# Fitting a minibinder to a Campylobacter glycosyltransferase

A surface that combines greasy side chains, strand backbone and charged residues asks several things of a binder at once. Hydrocarbon needs covering, backbone amides need hydrogen-bond partners, and charges need either water or a counterpart. That was the problem posed by this site on a Campylobacter glycosyltransferase, whose sequence here may represent just one domain.

Target sequence: MDNYSFSSSGGGVELSFVVPCYNESMNLDSFYLEILNQINTINIQNSKQISCEFIFINDGSTDNTLEILDNLALKDNRVRILNFSRNFGKEAAILAGLQNSSAKATILILLADTFFAFKYILELEHKR

The starting design was a 64-residue minibinder that laid a helix and a small sheet against the site.

Starting sequence: HEELSEEEIVEIGKLFAEFFTKKKIEFLIPFHDEDTGRIYATLVGWKDKNGDMEVEFEEIPPNN

The two are predicted to dock like this:
Amino acid sequence: MDNYSFSSSGGGVELSFVVPCYNESMNLDSFYLEILNQINTINIQNSKQISCEFIFINDGSTDNTLEILDNLALKDNRVRILNFSRNFGKEAAILAGLQNSSAKATILILLADTFFAFKYILELEHKR
Amino acid sequence: HEELSEEEIVEIGKLFAEFFTKKKIEFLIPFHDEDTGRIYATLVGWKDKNGDMEVEFEEIPPNN
Repeated sequence: MDNYSFSSSGGGVELSFVVPCYNESMNLDSFYLEILNQINTINIQNSKQISCEFIFINDGSTDNTLEILDNLALKDNRVRILNFSRNFGKEAAILAGLQNSSAKATILILLADTFFAFKYILELEHKR
Repeated sequence: HEELSEEEIVEIGKLFAEFFTKKKIEFLIPFHDEDTGRIYATLVGWKDKNGDMEVEFEEIPPNN
């Protein structure tokens, strides 16, 4: 599963939000803003300055999901995009995101469907 | 800034788990041992057959 392009800015961070996307154009902006608001709330309430990254995996979307992701990355250098050449499925997107996380803690987020492949993902991370 | 301790990381993970649960967003948060990198626990949220969120903290024992 090495058929993707990659955009990034460097540096290790404390939190990584891994977000597989397939045709999520309607949800991405609001989700991104909600996460920023939650980080800010935690920072203020706990006197912290949590460093983070967002790893969005564009899993071969057919709507304007990639355009929205590109705009987020232009506005925020914490946003990284793994762009798949076609739809490879949620499990592959999750694995790619987890393998590219540089953070102490990774938060995997599923914007749409039911969680059904996490067992296999945990088995792969467990063998590491 | 000061780096987050493992305890602080778990507490932050729980705060995000509460947030995602209220939003009915499924999530997986693995927790890594800072010395070995091994995943020693996960915090998981998923939708059941009725669309209600279930949340579970699961400890993962070490391999033999």

All structures and binding outcomes here are computed predictions, with no experimental measurements behind them. A script chose the replacements, and each mutant was compared with the template, meaning the best design up to that point.

## The helix and the amino terminus

The model suggested that F16V with I39R left affinity for the target far lower than before. Phe16, on the binder's helix, had nestled among the target's Leu15, Phe17, Gln38, Ile39, Ile42 and Ile107, while the binder's loop residue Ile39 lay against the target's Glu125. The mutant had no reliable docked position. Valine probably could not fill the space left by the ring, although the arginine may also have contributed.

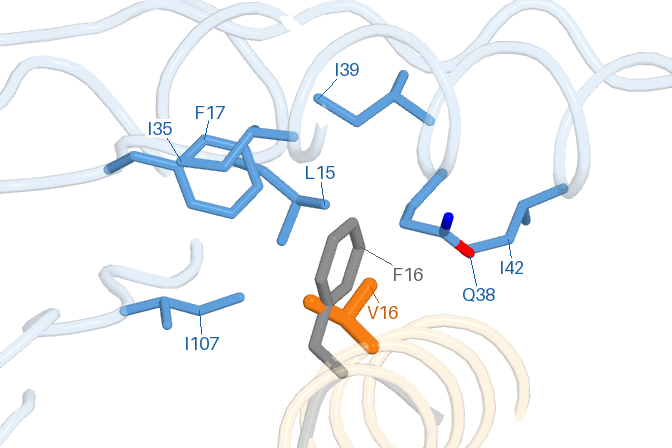
F16V beside the target's Leu15, Phe17, Ile39, Ile42 and Ile107, with the old side chain gray, the new one orange and target residues blue. Dashes in these pictures mark polar contacts in a single prediction; the description keeps to bonds found in a majority of the models.

For H1E with E3D, the model's output was severely impaired binding. In the binder's opening loop, His1 had grazed the target's Gln49, and Glu3 had formed a salt bridge with its Lys104. Aspartate keeps that negative charge on a shorter arm, and glutamate adds another nearby. Such modest surface changes did not readily explain why the complex could no longer be placed with confidence.

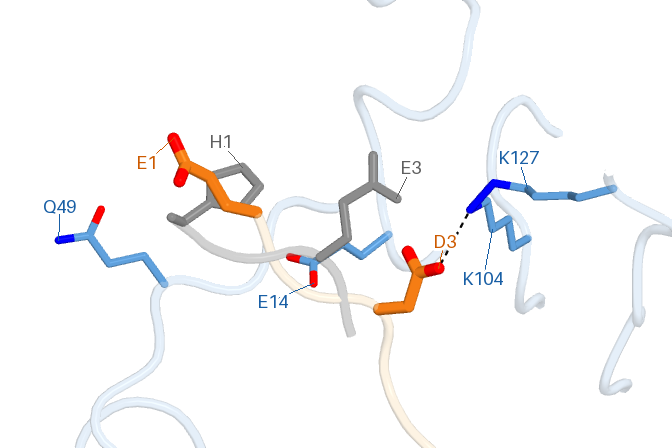
H1E and E3D near the target's Glu14, Gln49 and Lys104.

## The strand edge and the helix face

Predicted binding affinity following H32R turned out much higher. His32, on the binder's first strand, had only brushed the target's Lys104. Arg32 made a backbone-to-backbone hydrogen bond with that residue, and the binder's Pro30 gained another with the target's Thr106. Because these were main-chain bonds, arginine probably helped indirectly, letting the strands pair over a longer stretch. This mutant became the template.

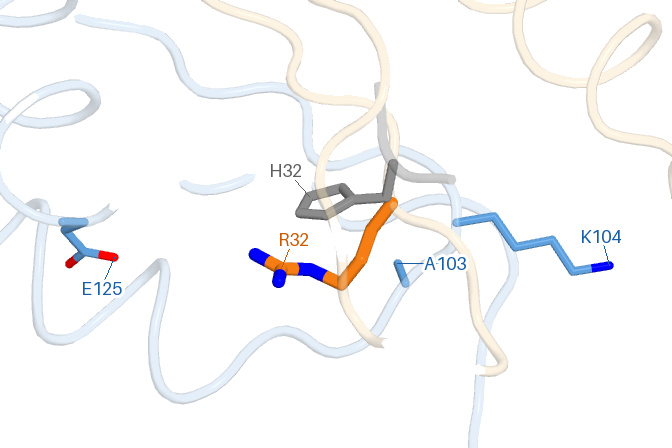
H32R with the target's Ala103, Lys104 and Glu125.

Within the binder, the F16L change decreased its predicted affinity for the target. Leucine still reached the target's Phe17, Ile42 and Ile107 from the helix, but gave up Leu15, Gln38 and Ile39. The binder's Leu28 also lost contact with the target's Phe118. Being hydrophobic was apparently not enough at position 16, where a smaller, branched side chain covered less of the pocket than the flat ring had.

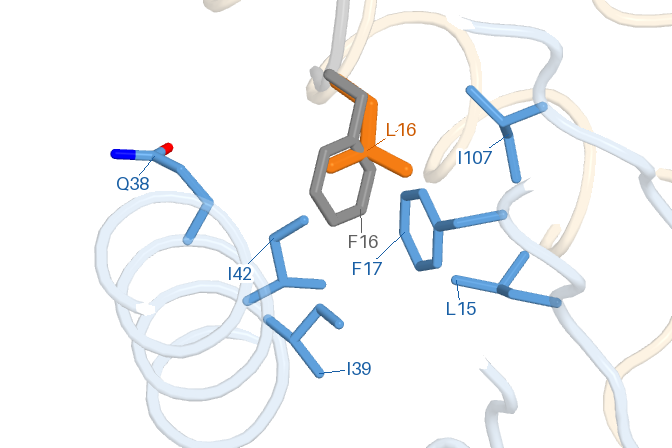
F16L among the target's Leu15, Phe17, Gln38, Ile39, Ile42 and Ile107.

As a result of E8Y and I9E, computed affinity fell sharply. On the binder's helix, Glu8 had formed a salt bridge with the target's Lys48, and Ile9 had rested against its Lys104. The mutant yielded no trustworthy complex. Tyrosine removed a charge pairing, while glutamate put a charge where hydrocarbon had been, possibly at the cost of shedding water. Their effects could not be separated.

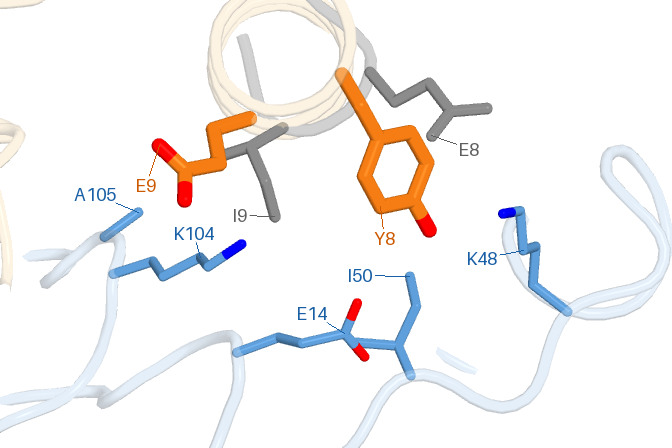
E8Y and I9E near the target's Glu14, Lys48, Ile50 and Lys104.

The model suggested that E3P with I9T left affinity higher than before. Proline gave up the salt bridge between the binder's Glu3 and the target's Lys104, making only light contact with that lysine and Glu14. Thr9 kept the packing that Ile9 had provided against Lys104. Proline may have stiffened the loop, or the smaller, uncharged threonine may have suited the helix edge, but the contacts did not reveal which mattered. Both replacements entered the template.

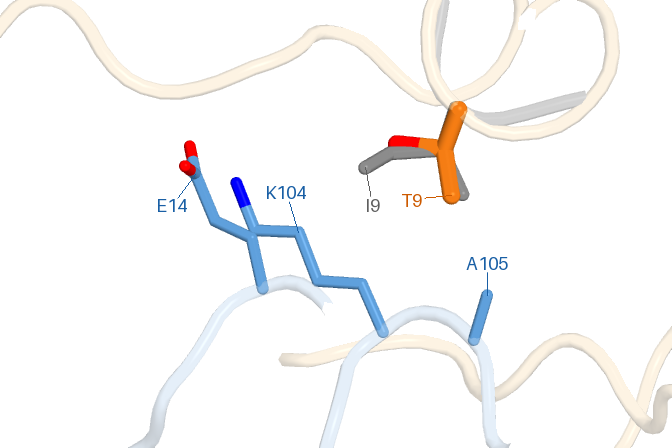
I9T beside the target's Glu14, Lys104 and Ala105.

## The sheet face, the pocket and the opening loop

For V44S, the model's output was essentially unaltered binding. Val44, on the binder's second strand, had leaned on the target's Phe118, whereas the small, polar serine found no lasting partner. Meanwhile, the binder's Glu26 and Ile60 picked up contacts with the target's Leu110 and His126, respectively. Those may have compensated, or the valine may have contributed little. The template kept Val44.

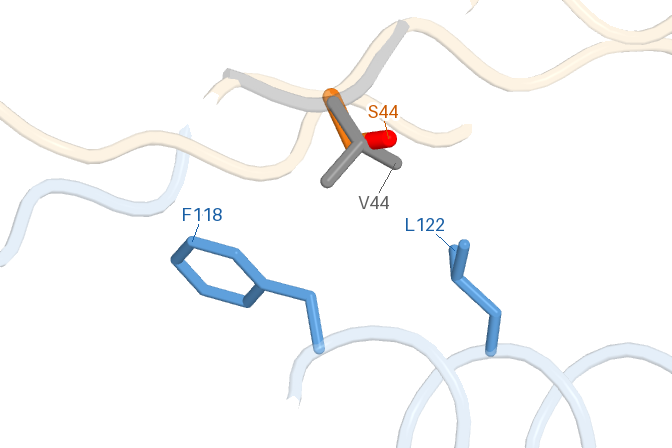
V44S near the target's Phe118 and Leu122.

Predicted affinity following F16Y and F27I turned out far lower. The binder's Phe16 had filled the hydrophobic pocket, while its first-strand Phe27 only skimmed the target's Leu108 and Phe118. No dependable binding arrangement emerged. Tyrosine's hydroxyl may have been hard to accommodate among greasy side chains, but removing the ring at position 27 could also have disturbed the binder's own packing.

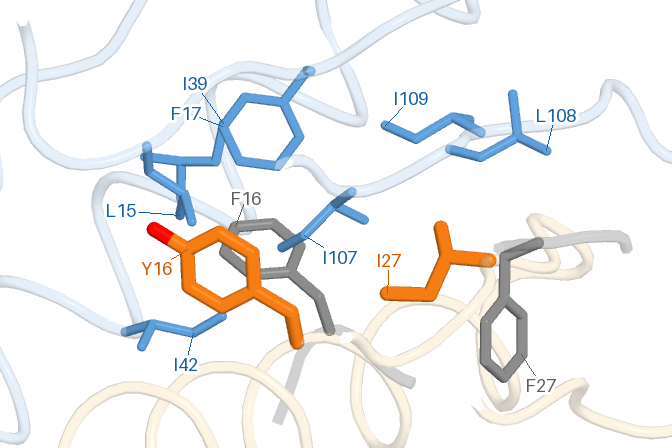
F16Y and F27I with the target's Leu15, Phe17, Ile42, Ile107, Leu108 and Ile109.

Within the binder, the L4K change greatly decreased predicted affinity. Leu4 had packed against the target's Glu14 and Lys48 while its backbone hydrogen-bonded to Glu14 and Lys104. Lysine held no steady contact, the binder shifted, and the backbone bond between its Glu26 and the target's Leu110 disappeared. Leucine seemed to anchor the opening loop, a job poorly suited to a flexible positive side chain among the target's lysines.

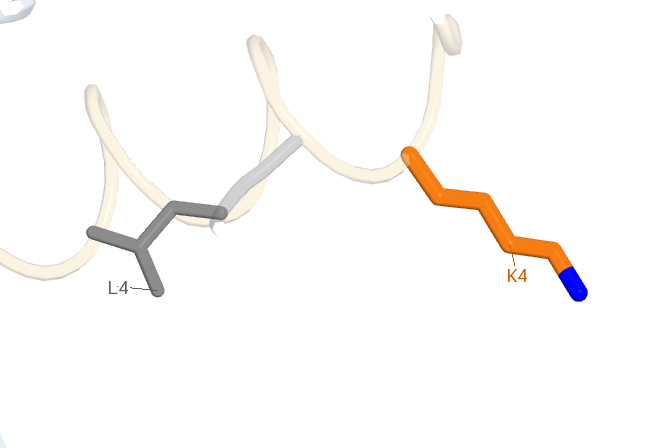
L4K, with the old binder laid onto the new pose and no target residue close enough to draw.

## The first strand and the adjoining helix

As a result of I29L, computed affinity dropped steeply. Ile29, on the binder's first strand, had packed against the target's Ile107, and leucine touched Ala105 and Thr106 as well. The binder's Lys47 also gained contact with the target's Asp113. However, the binder's Ile12 lost the target's Leu15, and the binder's Glu34 lost a salt bridge to Lys104. Isoleucine branches close to the backbone and favors strands, so moving the branch may have unsettled the surrounding fit, though the contacts hardly explained so large a penalty.

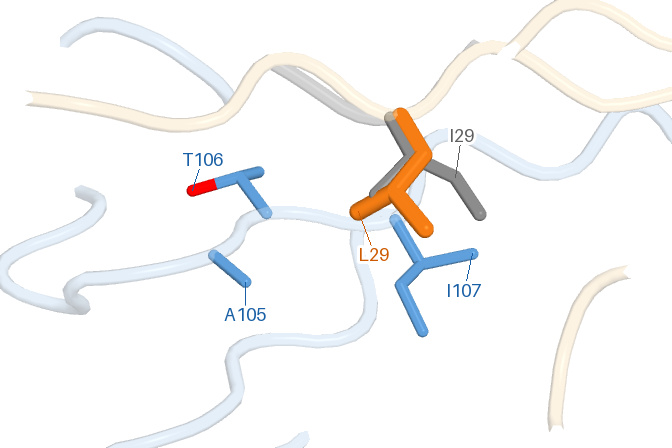
I29L against the target's Ala105, Thr106 and Ile107.

The model suggested that F31E left affinity far lower than before. Phe31, further along the same binder strand, had covered the target's Ala105, and the mutant could not be docked convincingly. An alanine methyl group offers nothing to a carboxylate, so the replacement probably traded useful nonpolar bulk for a poorly satisfied charge.

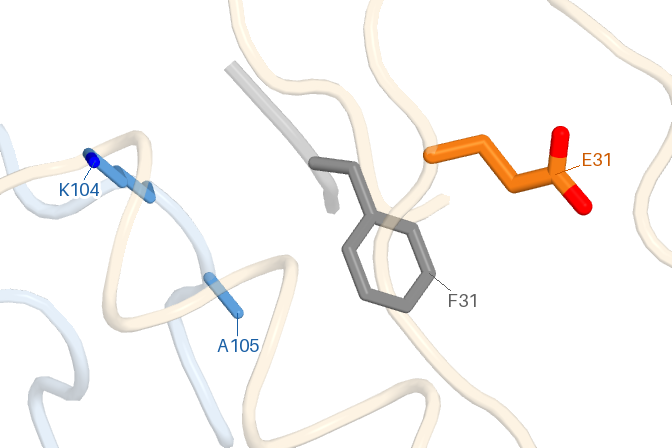
F31E laid onto the earlier design's pose, beside the target's Lys104 and Ala105.

For E2R with F31L, the model's output was badly impaired binding. The binder's loop residue Glu2 had made only glancing contact with the target's Glu14, while Phe31 sat on Ala105. Again the position of the binder became uncertain. Leucine preserved the greasy character, so the result hinted that the ring's size or shape mattered, but the charge reversal at position 2 could have been responsible instead.

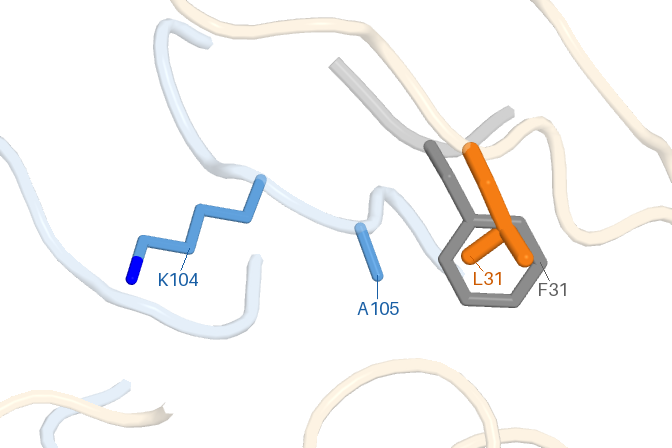
F31L beside the target's Lys104 and Ala105.

Predicted affinity following F16Q turned out much lower. With glutamine on the binder's helix, no credible complex was found, whereas phenylalanine had spanned the pocket around the target's Phe17, Ile42 and Ile107. This replacement came alone, which tied the loss to position 16. Leucine had presumably done less harm because it remained nonpolar, while glutamine both removed the ring and brought an amide into oily surroundings.

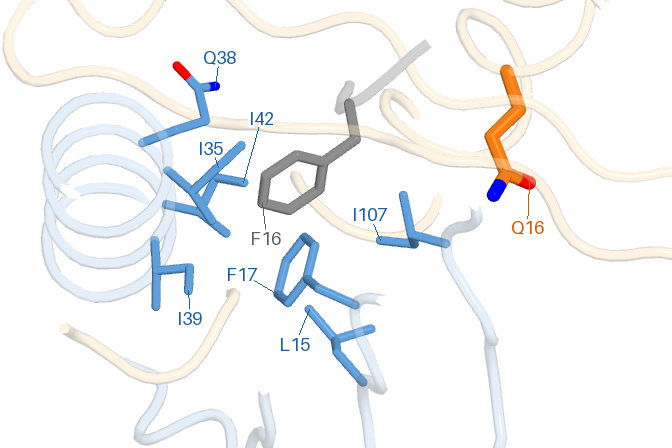
F16Q laid onto the earlier design's pose, among the target's Leu15, Phe17, Ile39, Ile42 and Ile107.

## The polar rim

Within the binder, the L15Q and P30Q changes together increased predicted affinity. On the helix, Gln15 kept leucine's contact with the target's Ile42 and added a hydrogen bond to Asn46. On the first strand, Gln30 retained the backbone bond to the target's Thr106 but packed against Arg128, where proline had packed on Thr106 itself. The binder's Arg32 lost a salt bridge it had been making with the target's Glu125. Glutamine plausibly suited these borders by offering a short hydrocarbon stem and a polar tip, though neither replacement was tested alone. The pair joined the template.

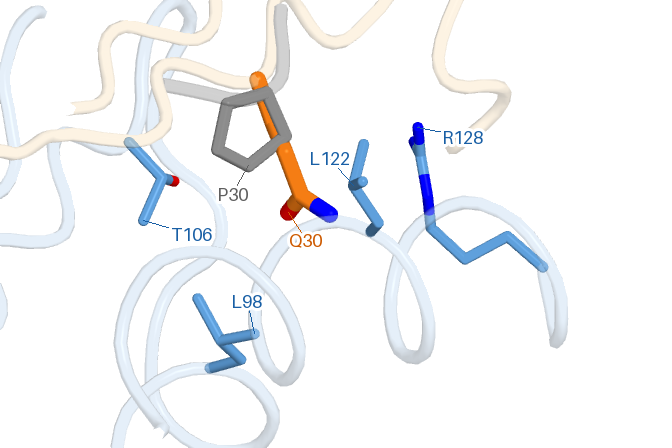
P30Q with the target's Leu98, Thr106, Leu122 and Arg128.

As a result of E34D and T42I, computed affinity held roughly steady. In a binder loop, Asp34 kept glutamate's packing against the target's Lys104 and added a salt bridge. On the second strand, the binder's Thr42 had hydrogen-bonded to the target's Glu125, but isoleucine lacked the hydroxyl and made no persistent contact. The binder's Leu4 also gained packing against Lys104. Gains and losses may have cancelled, and the template stayed as it was.

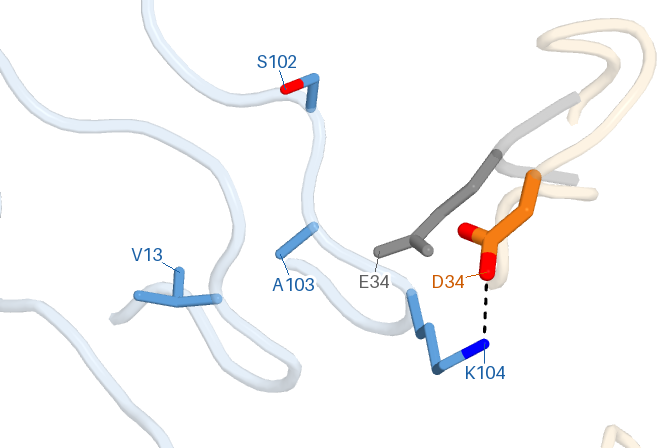
E34D near the target's Ser102, Ala103 and Lys104.

The model suggested that E8Q left affinity about where it was. The salt bridge from the binder's helix to the target's Lys48 dwindled to a faint touch, while the binder's Val44 and Trp46 gained contacts with the target's Phe115. That bridge appeared dispensable, as charge pairs competing with water often are. Its loss alone was therefore an unlikely explanation for the earlier E8Y and I9E result. The replacement was not retained.

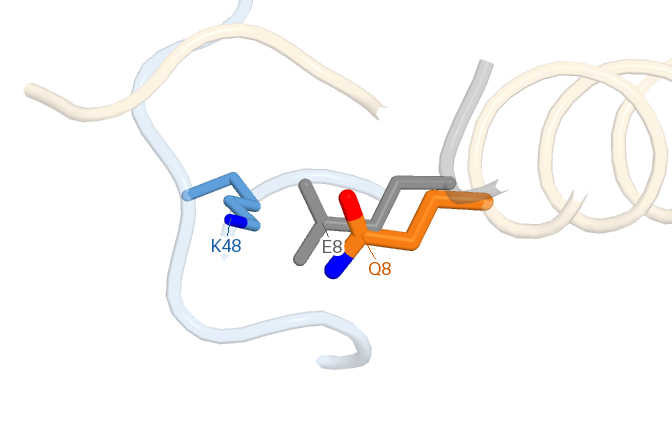
E8Q beside the target's Lys48.

## The whole interface

The best design overall carried E3P, I9T, L15Q, P30Q and H32R. It was predicted to bind far better than the starting design, with a confidently modelled interface.

Final sequence: HEPLSEEETVEIGKQFAEFFTKKKIEFLIQFRDEDTGRIYATLVGWKDKNGDMEVEFEEIPPNN

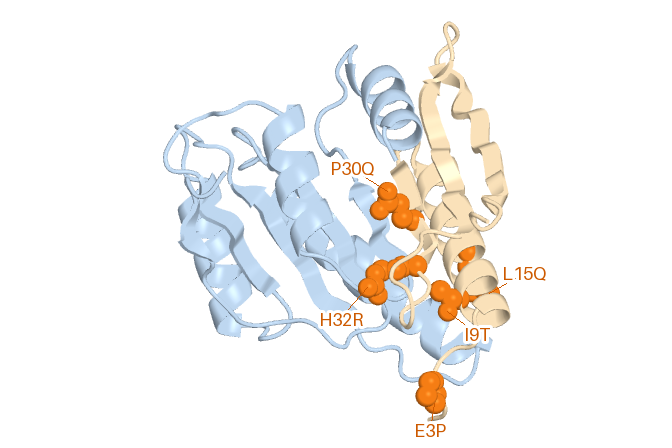
The final complex, with the target pale blue, the binder pale orange and side chains that differ from the start shown as orange spheres.

The predictions favored a hydrophobic helix face beside a well-paired strand. On the helix, the binder's Phe16 was the clearest requirement, with every alternative tried, alone or in a pair, faring worse. The binder's Ile12, Phe19 and Phe20 extended that surface, although they were never varied. Leucine at position 4 appeared to secure the opening loop.

Along the binder's first strand, the models favored backbone bonds from positions 28, 30 and 32 to the target's Leu108, Thr106 and Lys104. They preferred isoleucine at 29, phenylalanine at 31 and arginine at 32, the only replacement that brought a large predicted gain by itself.

The rim had more room for polar side chains. Glutamines at binder positions 15 and 30 were favored as a pair, as were Pro3 and Thr9, while Val44 and the Glu8 salt bridge could each be given up at little predicted cost. What the predictions argued against was a smaller or polar residue at 16, a positive charge at 4, a negative charge at 31, and even the seemingly mild exchange of isoleucine for leucine at 29.